How does an antibody hold a surface where oily side chains, charges and backbone polar groups lie side by side? That is the problem posed by this site on the hydrogenase nickel incorporation protein HypA, from the Terrabacteria group. It spans helices, strands and loops, and covering any polar group means displacing its water.

The target sequence is: MHEAGLARDLISKAEDLAIADGARRVTAVTVRIGALANVTGEHLREHFAEEAKGTLAEGAVVEVVQGPDGEGALSDPYSMDLLLVGIEVEEGG

We start from this antibody Fv: VH: QVQLQQSGAELVKPGASVKISCKASGYTFTYFYMNWVKQRPGKGLEWIGQIYPKDGETNYNGKFKGKATLTADKSSSTAYMQFSSLTSEDSAVYFCARSQFDEFIYFHYWGQGTTLTVSS VL: DIQMTQTTSSLSASLGDRVSISCRASQDIFGFLNWYQQKPDGTVKLLIHYTSNLKSGVPSRFSGSGFGTDYSLTITNLEQEDIATYFCQQSLYAPWTFGAGTKLEIK

Predicted structure:
Amino acid sequence: MHEAGLARDLISKAEDLAIADGARRVTAVTVRIGALANVTGEHLREHFAEEAKGTLAEGAVVEVVQGPDGEGALSDPYSMDLLLVGIEVEEGG
Amino acid sequence: QVQLQQSGAELVKPGASVKISCKASGYTFTYFYMNWVKQRPGKGLEWIGQIYPKDGETNYNGKFKGKATLTADKSSSTAYMQFSSLTSEDSAVYFCARSQFDEFIYFHYWGQGTTLTVSS
Amino acid sequence: DIQMTQTTSSLSASLGDRVSISCRASQDIFGFLNWYQQKPDGTVKLLIHYTSNLKSGVPSRFSGSGFGTDYSLTITNLEQEDIATYFCQQSLYAPWTFGAGTKLEIK
Repeated sequence: MHEAGLARDLISKAEDLAIADGARRVTAVTVRIGALANVTGEHLREHFAEEAKGTLAEGAVVEVVQGPDGEGALSDPYSMDLLLVGIEVEEGG
Repeated sequence: QVQLQQSGAELVKPGASVKISCKASGYTFTYFYMNWVKQRPGKGLEWIGQIYPKDGETNYNGKFKGKATLTADKSSSTAYMQFSSLTSEDSAVYFCARSQFDEFIYFHYWGQGTTLTVSS
Repeated sequence: DIQMTQTTSSLSASLGDRVSISCRASQDIFGFLNWYQQKPDGTVKLLIHYTSNLKSGVPSRFSGSGFGTDYSLTITNLEQEDIATYFCQQSLYAPWTFGAGTKLEIK
């Protein structure tokens, strides 16, 4: 799956939650990357920064957390997934 | 800003029923799960259940099935928890708490708590 | 159900100290672990989600770590305002279960 498309999906979800929250913007997203997901945090951050321009998520920090690797990846139910596990927002003013 | 305002303290007799409210403001009430959490003095926190206000669907901790009933009123942006057949074991502080997501749930916003005292 | 165990029920420490609060899950929870602070007045707030991610506005002297079944909350440079009870909570599978809490007392 193309990292730009993954970034767009994250931004869309984050915007929906921010709007429902009455927030002015998204300041951070936290993304869990499964060890077998074939996506690097570096590439995700690069695509997120580009795709976020003009959205409520522009300038948001992408916090990447890694799922278990090695033997742990085999037991991880989400080792092949990229998951949105948190957002931070700024209240409107 | 998000606020969860709970109804005031309740003093009730064993066997009675009680309904505790949680009024939400500052966000779209129907978009987020509302959760209820029990805390007895000096004890840990116990998740009771959750309701999705948009359609009224509920999920309960099996420990509280048949004890608590969760409802929501979309027009007033208010969630309710009703207990029946109260006993002294139900004396506790009860919190409403909004979860941030529909998966991998953590409780970002909490009400101030409602103290329920069941005394004989 | 996933059981969450905080074996230390209370902790006493001095201002400026470093403390760690432990939390153990009955099964691997793959990092889906959150921490909450309850002040003496009863108010509860989220500190950390998904093991180590601080909520905005939480002081950087708070940190979280762990993997598998074993997780911890670390507080450095303890301040008076850190007097509270700390709860862990797993977010992998319902029912969303909490530890019994660790009460931190200063002095």

None of these binders has been made or tested, so every structure and binding effect is a prediction. H: and L: mark heavy and light chain residues, target residues have no prefix, and numbering is sequential along each chain. Each design is compared with the best so far, which we call the reference.

## Design 1: H:Tyr27

Our model estimates that H:p.Tyr27His leaves binding about the same. In CDR-H1, either ring rests against Asp21 on a target helix, so the tyrosine hydroxyl seems dispensable. We keep the starting reference.

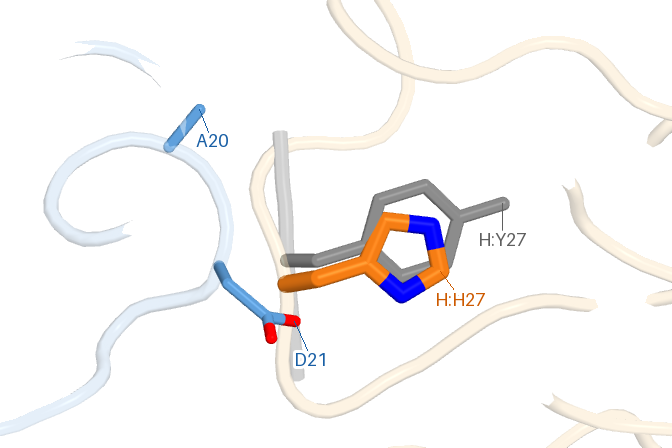
H:p.Tyr27His beside Ala20 and Asp21, with the old side chain gray, the new one orange and target residues blue. Dashes in these pictures mark polar contacts in a single prediction; the text follows the consensus of the predictions, so the two can differ.

## Design 2: H:Gln100 and H:Phe101

For H:p.Gln100Tyr + H:p.Phe101Asn, the prediction is strongly favorable. In CDR-H3, the glutamine only grazes the target, whereas tyrosine lies against Leu17 and Ile87 and hydrogen-bonds to Asp21. Its neighbor gives up contacts with Leu17 and Leu84 through Gly86. Meanwhile, H:Tyr106 and L:Lys55 gain hydrogen bonds to the Ile87 backbone, and the lysine pairs with Glu88. Moving the aromatic ring may seat the loop better, though we cannot separate the substitutions. Both carry forward.

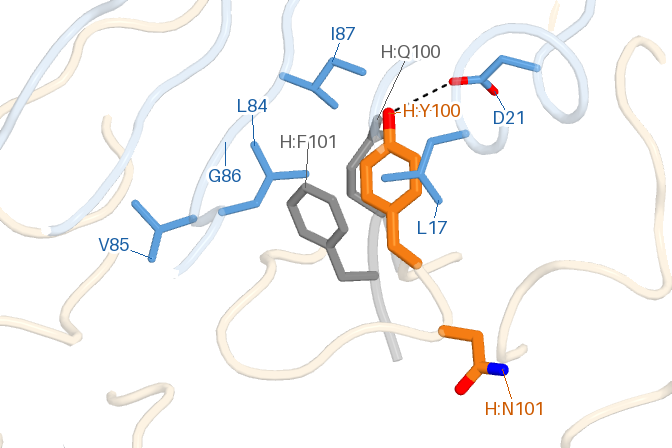
H:p.Gln100Tyr + H:p.Phe101Asn with Leu17, Asp21 and Leu84 through Ile87.

## Design 3: H:Phe104

Judged against the reference, the predicted effect of H:p.Phe104Gln is a large reduction in binding. This CDR-H3 ring covers Tyr78, Leu83 and Val85, while glutamine merely brushes the strand. A polar amide is probably a poor cover for that hydrophobic patch, and the phenylalanine stays.

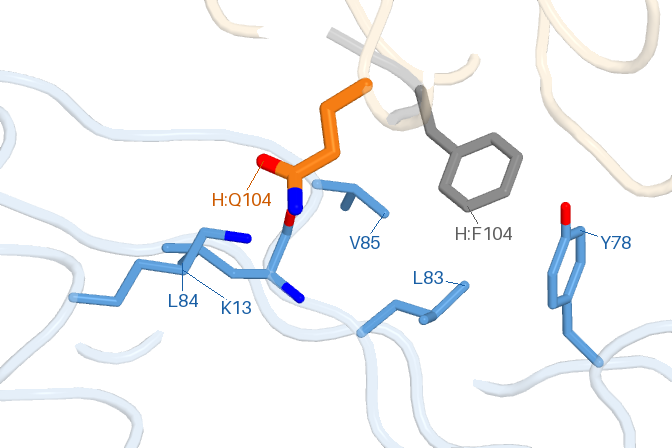
H:p.Phe104Gln near Tyr78, Leu83, Leu84 and Val85.

## Design 4: L:Ser56

We estimate that L:p.Ser56His makes little difference to binding. This CDR-L2 position hydrogen-bonds to Glu88 through its backbone, which either residue can supply. The reference stands.

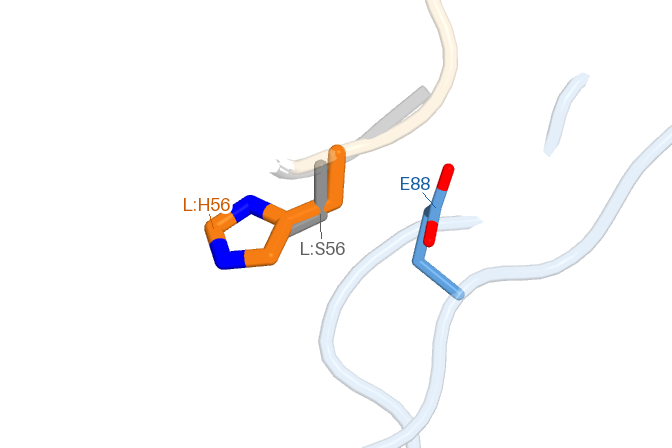
L:p.Ser56His next to Glu88.

## Design 5: L:Phe30 and L:His49

The computed verdict on L:p.Phe30Gly + L:p.His49Ala is strongly unfavorable. Glycine in CDR-L1 keeps the backbone hydrogen bond to Arg32 but uncovers Ser75, Asp76 and Pro77. In the framework, alanine loses histidine's contact with Thr30 and its hydrogen bond to the Val85 backbone. Either missing ring could account for the loss, and we retain both.

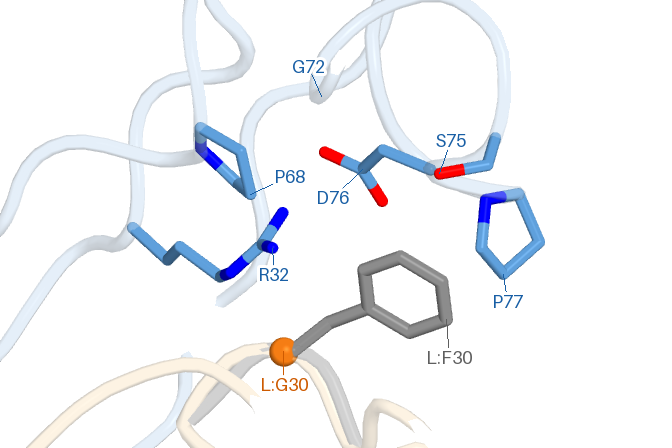
L:p.Phe30Gly with Arg32, Ser75, Asp76 and Pro77.

## Design 6: L:Asn53 and L:Ser56

Relative to the reference, L:p.Asn53Arg + L:p.Ser56Lys reduces predicted binding. Where asparagine in CDR-L2 hardly reaches the target, arginine forms a salt bridge with Glu63 and a hydrogen bond to the Val64 backbone. But lysine loses the bond to Glu88, the antibody shifts, and H:Tyr100 loses its Leu17 packing and Asp21 bond. The new salt bridge apparently cannot offset all that, so we drop the pair.

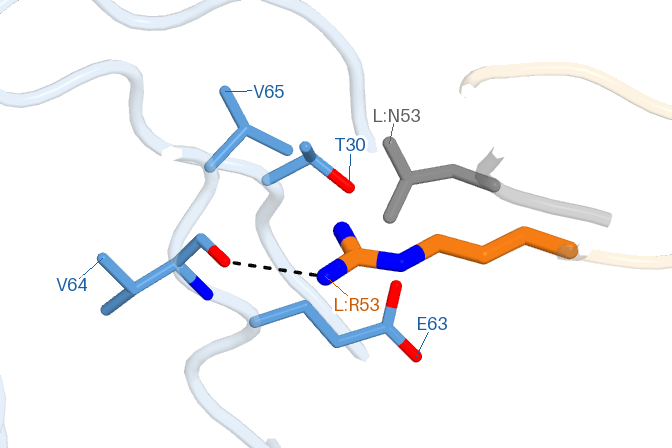
L:p.Asn53Arg beside Thr30, Glu63, Val64 and Val65.

## Design 7: H:Tyr106 and L:Leu92

Our model estimates that H:p.Tyr106Ile + L:p.Leu92Glu greatly diminishes binding. The CDR-H3 tyrosine lies over Gly86 and hydrogen-bonds to the Ile87 backbone; isoleucine does neither. In CDR-L3, glutamate keeps leucine's contact with Tyr78 and adds a hydrogen bond, but may pay to shed water from its charge. Either change could be responsible, and neither is kept.

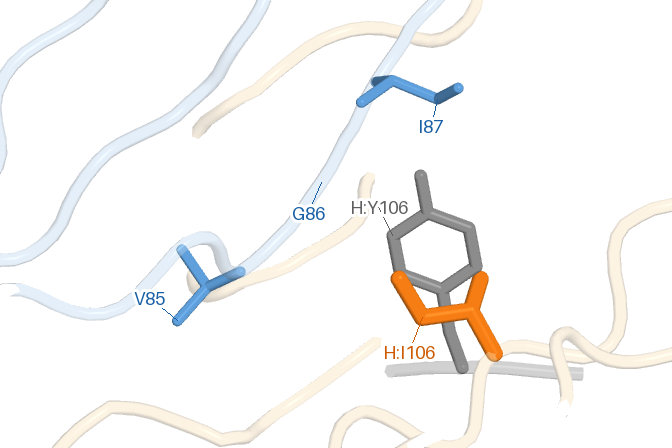
H:p.Tyr106Ile with Val85, Gly86 and Ile87.

## Design 8: L:Tyr50

The prediction for L:p.Tyr50Asp is strongly unfavorable. Tyrosine in CDR-L2 hydrogen-bonds to Arg32 while resting on it, Val65 and Val85. You might expect aspartate to suit an arginine, but it offers little to the valines. That remains a guess, because this design yields no reliable binding geometry. Tyrosine stays.

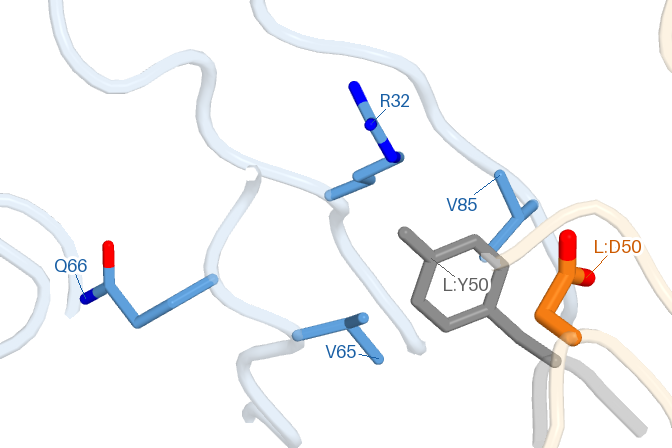
L:p.Tyr50Asp near Arg32, Val65 and Val85.

## Design 9: H:Tyr31 and H:Glu103

Against the reference, the modelled effect of H:p.Tyr31Phe + H:p.Glu103Leu is weaker binding. Either CDR-H1 ring touches Ala20, while in CDR-H3 a glancing contact with Leu84 disappears. L:Lys55 also loses its bond to the Ile87 backbone. These small changes do not clearly explain the result, and we discard the pair.

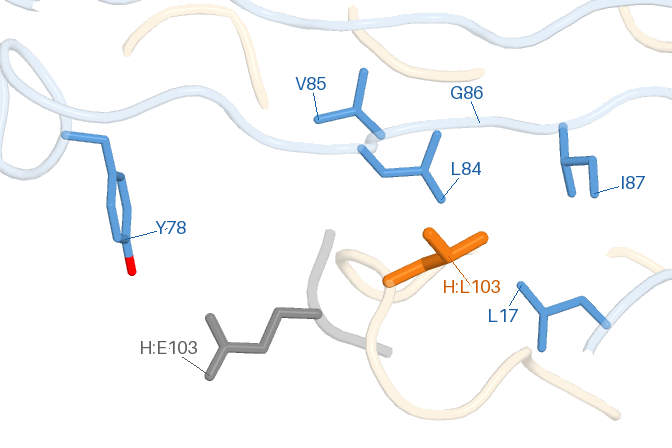
H:p.Glu103Leu with Leu17, Tyr78 and Leu84 through Ile87.

## Design 10: L:Asn53

Our model estimates that L:p.Asn53Phe boosts binding. Asparagine only skims Thr30, Glu63 and Val65, whereas phenylalanine settles against all three. Even threonine and glutamate offer nonpolar carbon, and covering it seems to outweigh the loss of two CDR-L1 contacts. This becomes the reference.

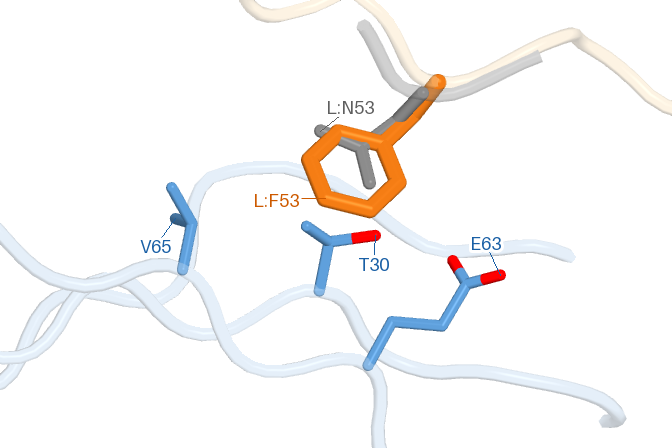
L:p.Asn53Phe beside Thr30, Glu63 and Val65.

## Design 11: H:His108 and L:Lys55

The computed effect of H:p.His108Arg + L:p.Lys55Gly is roughly null. Glycine in CDR-L2 gives up lysine's Glu88 salt bridge and Ile87 backbone bond. In CDR-H3, arginine replaces a histidine with no lasting contact and scarcely reaches Glu88. Perhaps lysine's bonds are worth little, or new CDR-H1 contacts with Asp16 and Leu17 compensate. The reference is unchanged.

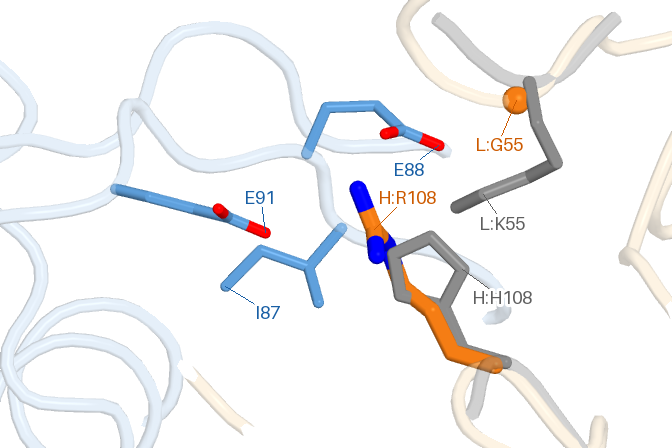
H:p.His108Arg + L:p.Lys55Gly near Ile87, Glu88 and Glu91.

## Design 12: H:Tyr100 and H:Tyr106

Compared with the reference, H:p.Tyr100Phe + H:p.Tyr106Ser sharply reduces predicted binding. H:Phe100 touches Gly86 and Ile87, but leaves Leu17 and has no hydroxyl for Asp21. H:Ser106 loses both the Gly86 packing and the Ile87 backbone bond. Both designs replacing H:Tyr106 so far fare badly, which suggests it matters, although neither isolates it. We keep both tyrosines.

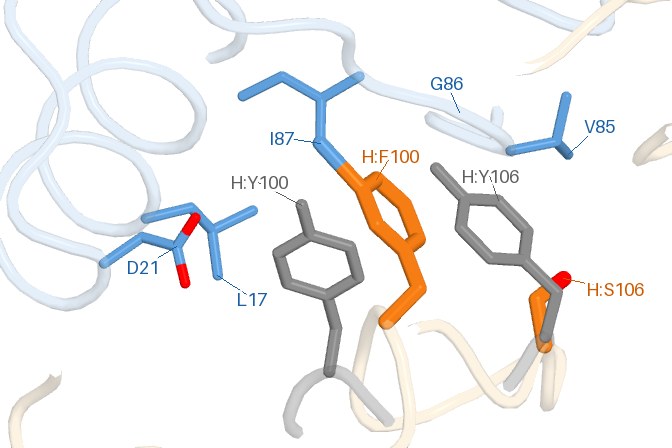
H:p.Tyr100Phe + H:p.Tyr106Ser with Leu17, Asp21, Gly86 and Ile87.

## Design 13: L:Phe32

We estimate that L:p.Phe32Arg greatly weakens binding. The CDR-L1 ring lies against Arg32 and Tyr78, while arginine makes only faint contact with Tyr78 and Leu83. Lost packing and repulsion from the target's Arg32 are both plausible causes. Phenylalanine stays.

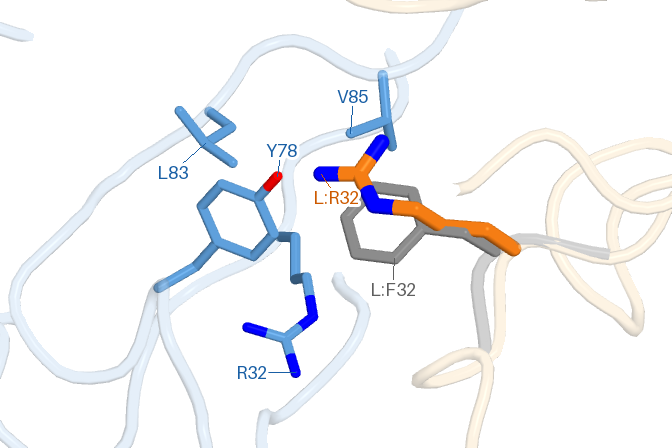
L:p.Phe32Arg beside the target's Arg32, Tyr78 and Leu83.

## Design 14: H:Asp102 and L:Lys55

For H:p.Asp102Leu + L:p.Lys55Arg, the prediction is favorable. In CDR-H3, aspartate's salt bridge with Lys13 gives way to leucine nestled against Lys13, Leu17 and Leu84, and the H:Asn101 backbone now hydrogen-bonds to Lys13. H:Glu103 also loses its salt bridge to Lys13, and L:Arg55 keeps neither of lysine's bonds to Ile87 and Glu88. Hydrophobic burial may explain the gain, but the substitutions are not tried separately. Both enter the reference.

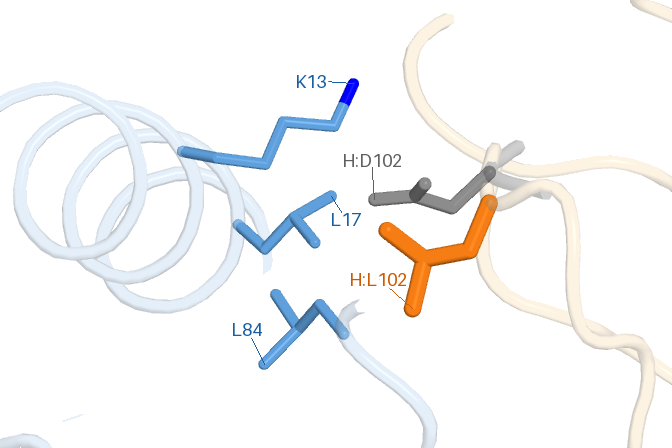
H:p.Asp102Leu with Lys13, Leu17 and Leu84.

## Design 15: H:Lys54 and H:Phe104

Judged against that reference, H:p.Lys54Glu + H:p.Phe104Leu lowers predicted binding. The CDR-H2 position has no stable target contact with either charge. H:Leu104 extends the ring's Val85 contact to Leu84 and Gly86, but H:Leu102 comes off Lys13 and Leu17, and H:Asn101 loses its backbone bond. That rearrangement may be the cost, and we take neither substitution.

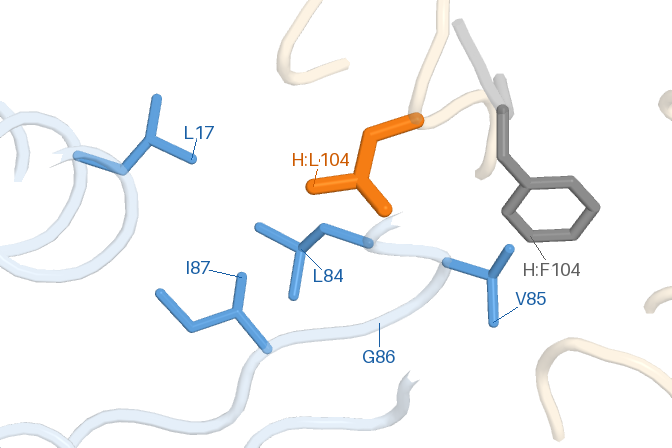
H:p.Phe104Leu near Leu17, Leu84, Val85 and Gly86.

## Design 16: H:Glu103 and H:Phe104

Our model estimates that H:p.Glu103Pro + H:p.Phe104Leu leaves binding about level. Proline preserves the Leu83 contact, and leucine the Val85 contact. So leucine appears tolerable here, at least beside proline, and we cannot blame it alone for the previous result. The reference holds.

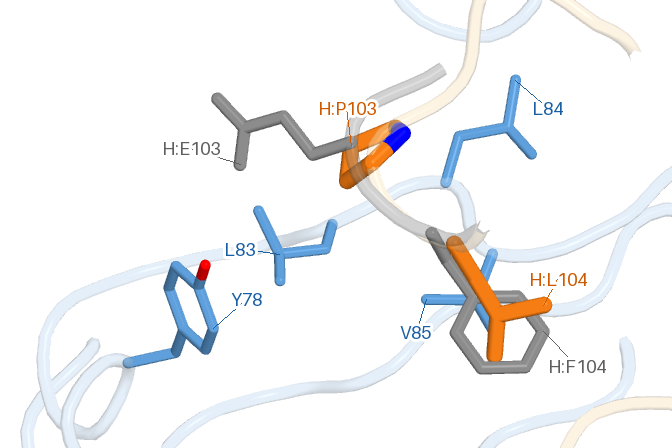
H:p.Glu103Pro + H:p.Phe104Leu with Tyr78, Leu83, Leu84 and Val85.

## What HypA asks of a binder

The best overall is design 14, predicted to bind far better than the start. It carries H:p.Gln100Tyr + H:p.Phe101Asn + H:p.Asp102Leu + L:p.Asn53Phe + L:p.Lys55Arg.

Its sequence is: VH: QVQLQQSGAELVKPGASVKISCKASGYTFTYFYMNWVKQRPGKGLEWIGQIYPKDGETNYNGKFKGKATLTADKSSSTAYMQFSSLTSEDSAVYFCARSYNLEFIYFHYWGQGTTLTVSS VL: DIQMTQTTSSLSASLGDRVSISCRASQDIFGFLNWYQQKPDGTVKLLIHYTSFLRSGVPSRFSGSGFGTDYSLTITNLEQEDIATYFCQQSLYAPWTFGAGTKLEIK

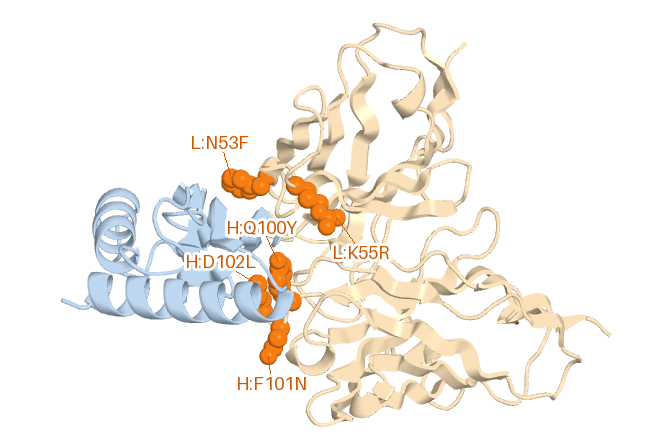
The final complex, with the target pale blue, the binder pale orange and side chains that differ from the start as orange spheres.

The predictions favor a CDR-H3 that spans helix and strand with aromatic and hydrophobic side chains: H:Tyr100 on Leu17 and Ile87, H:Leu102 on Lys13, Leu17 and Leu84, and H:Phe104, or possibly leucine, on Val85. H:Tyr106 covers Gly86 and bonds to the Ile87 backbone. Alongside, CDR-H1 and H:Arg98 hold Ala20 and Asp21.

In the light chain, they favor rings: L:Phe30 against Ser75 through Pro77, L:Phe32 and L:Tyr50 around Arg32, L:His49 at the Val85 backbone, and L:Phe53 over Thr30, Glu63 and Val65. H:Tyr27, L:Lys55 and L:Ser56 appear to allow some variation.

They argue against swapping the central rings for small, polar or charged residues, and against adding salt bridges at the expense of existing packing. In these models, the site chiefly rewards covering its nonpolar surface while keeping hydrogen bonds to its strand backbone.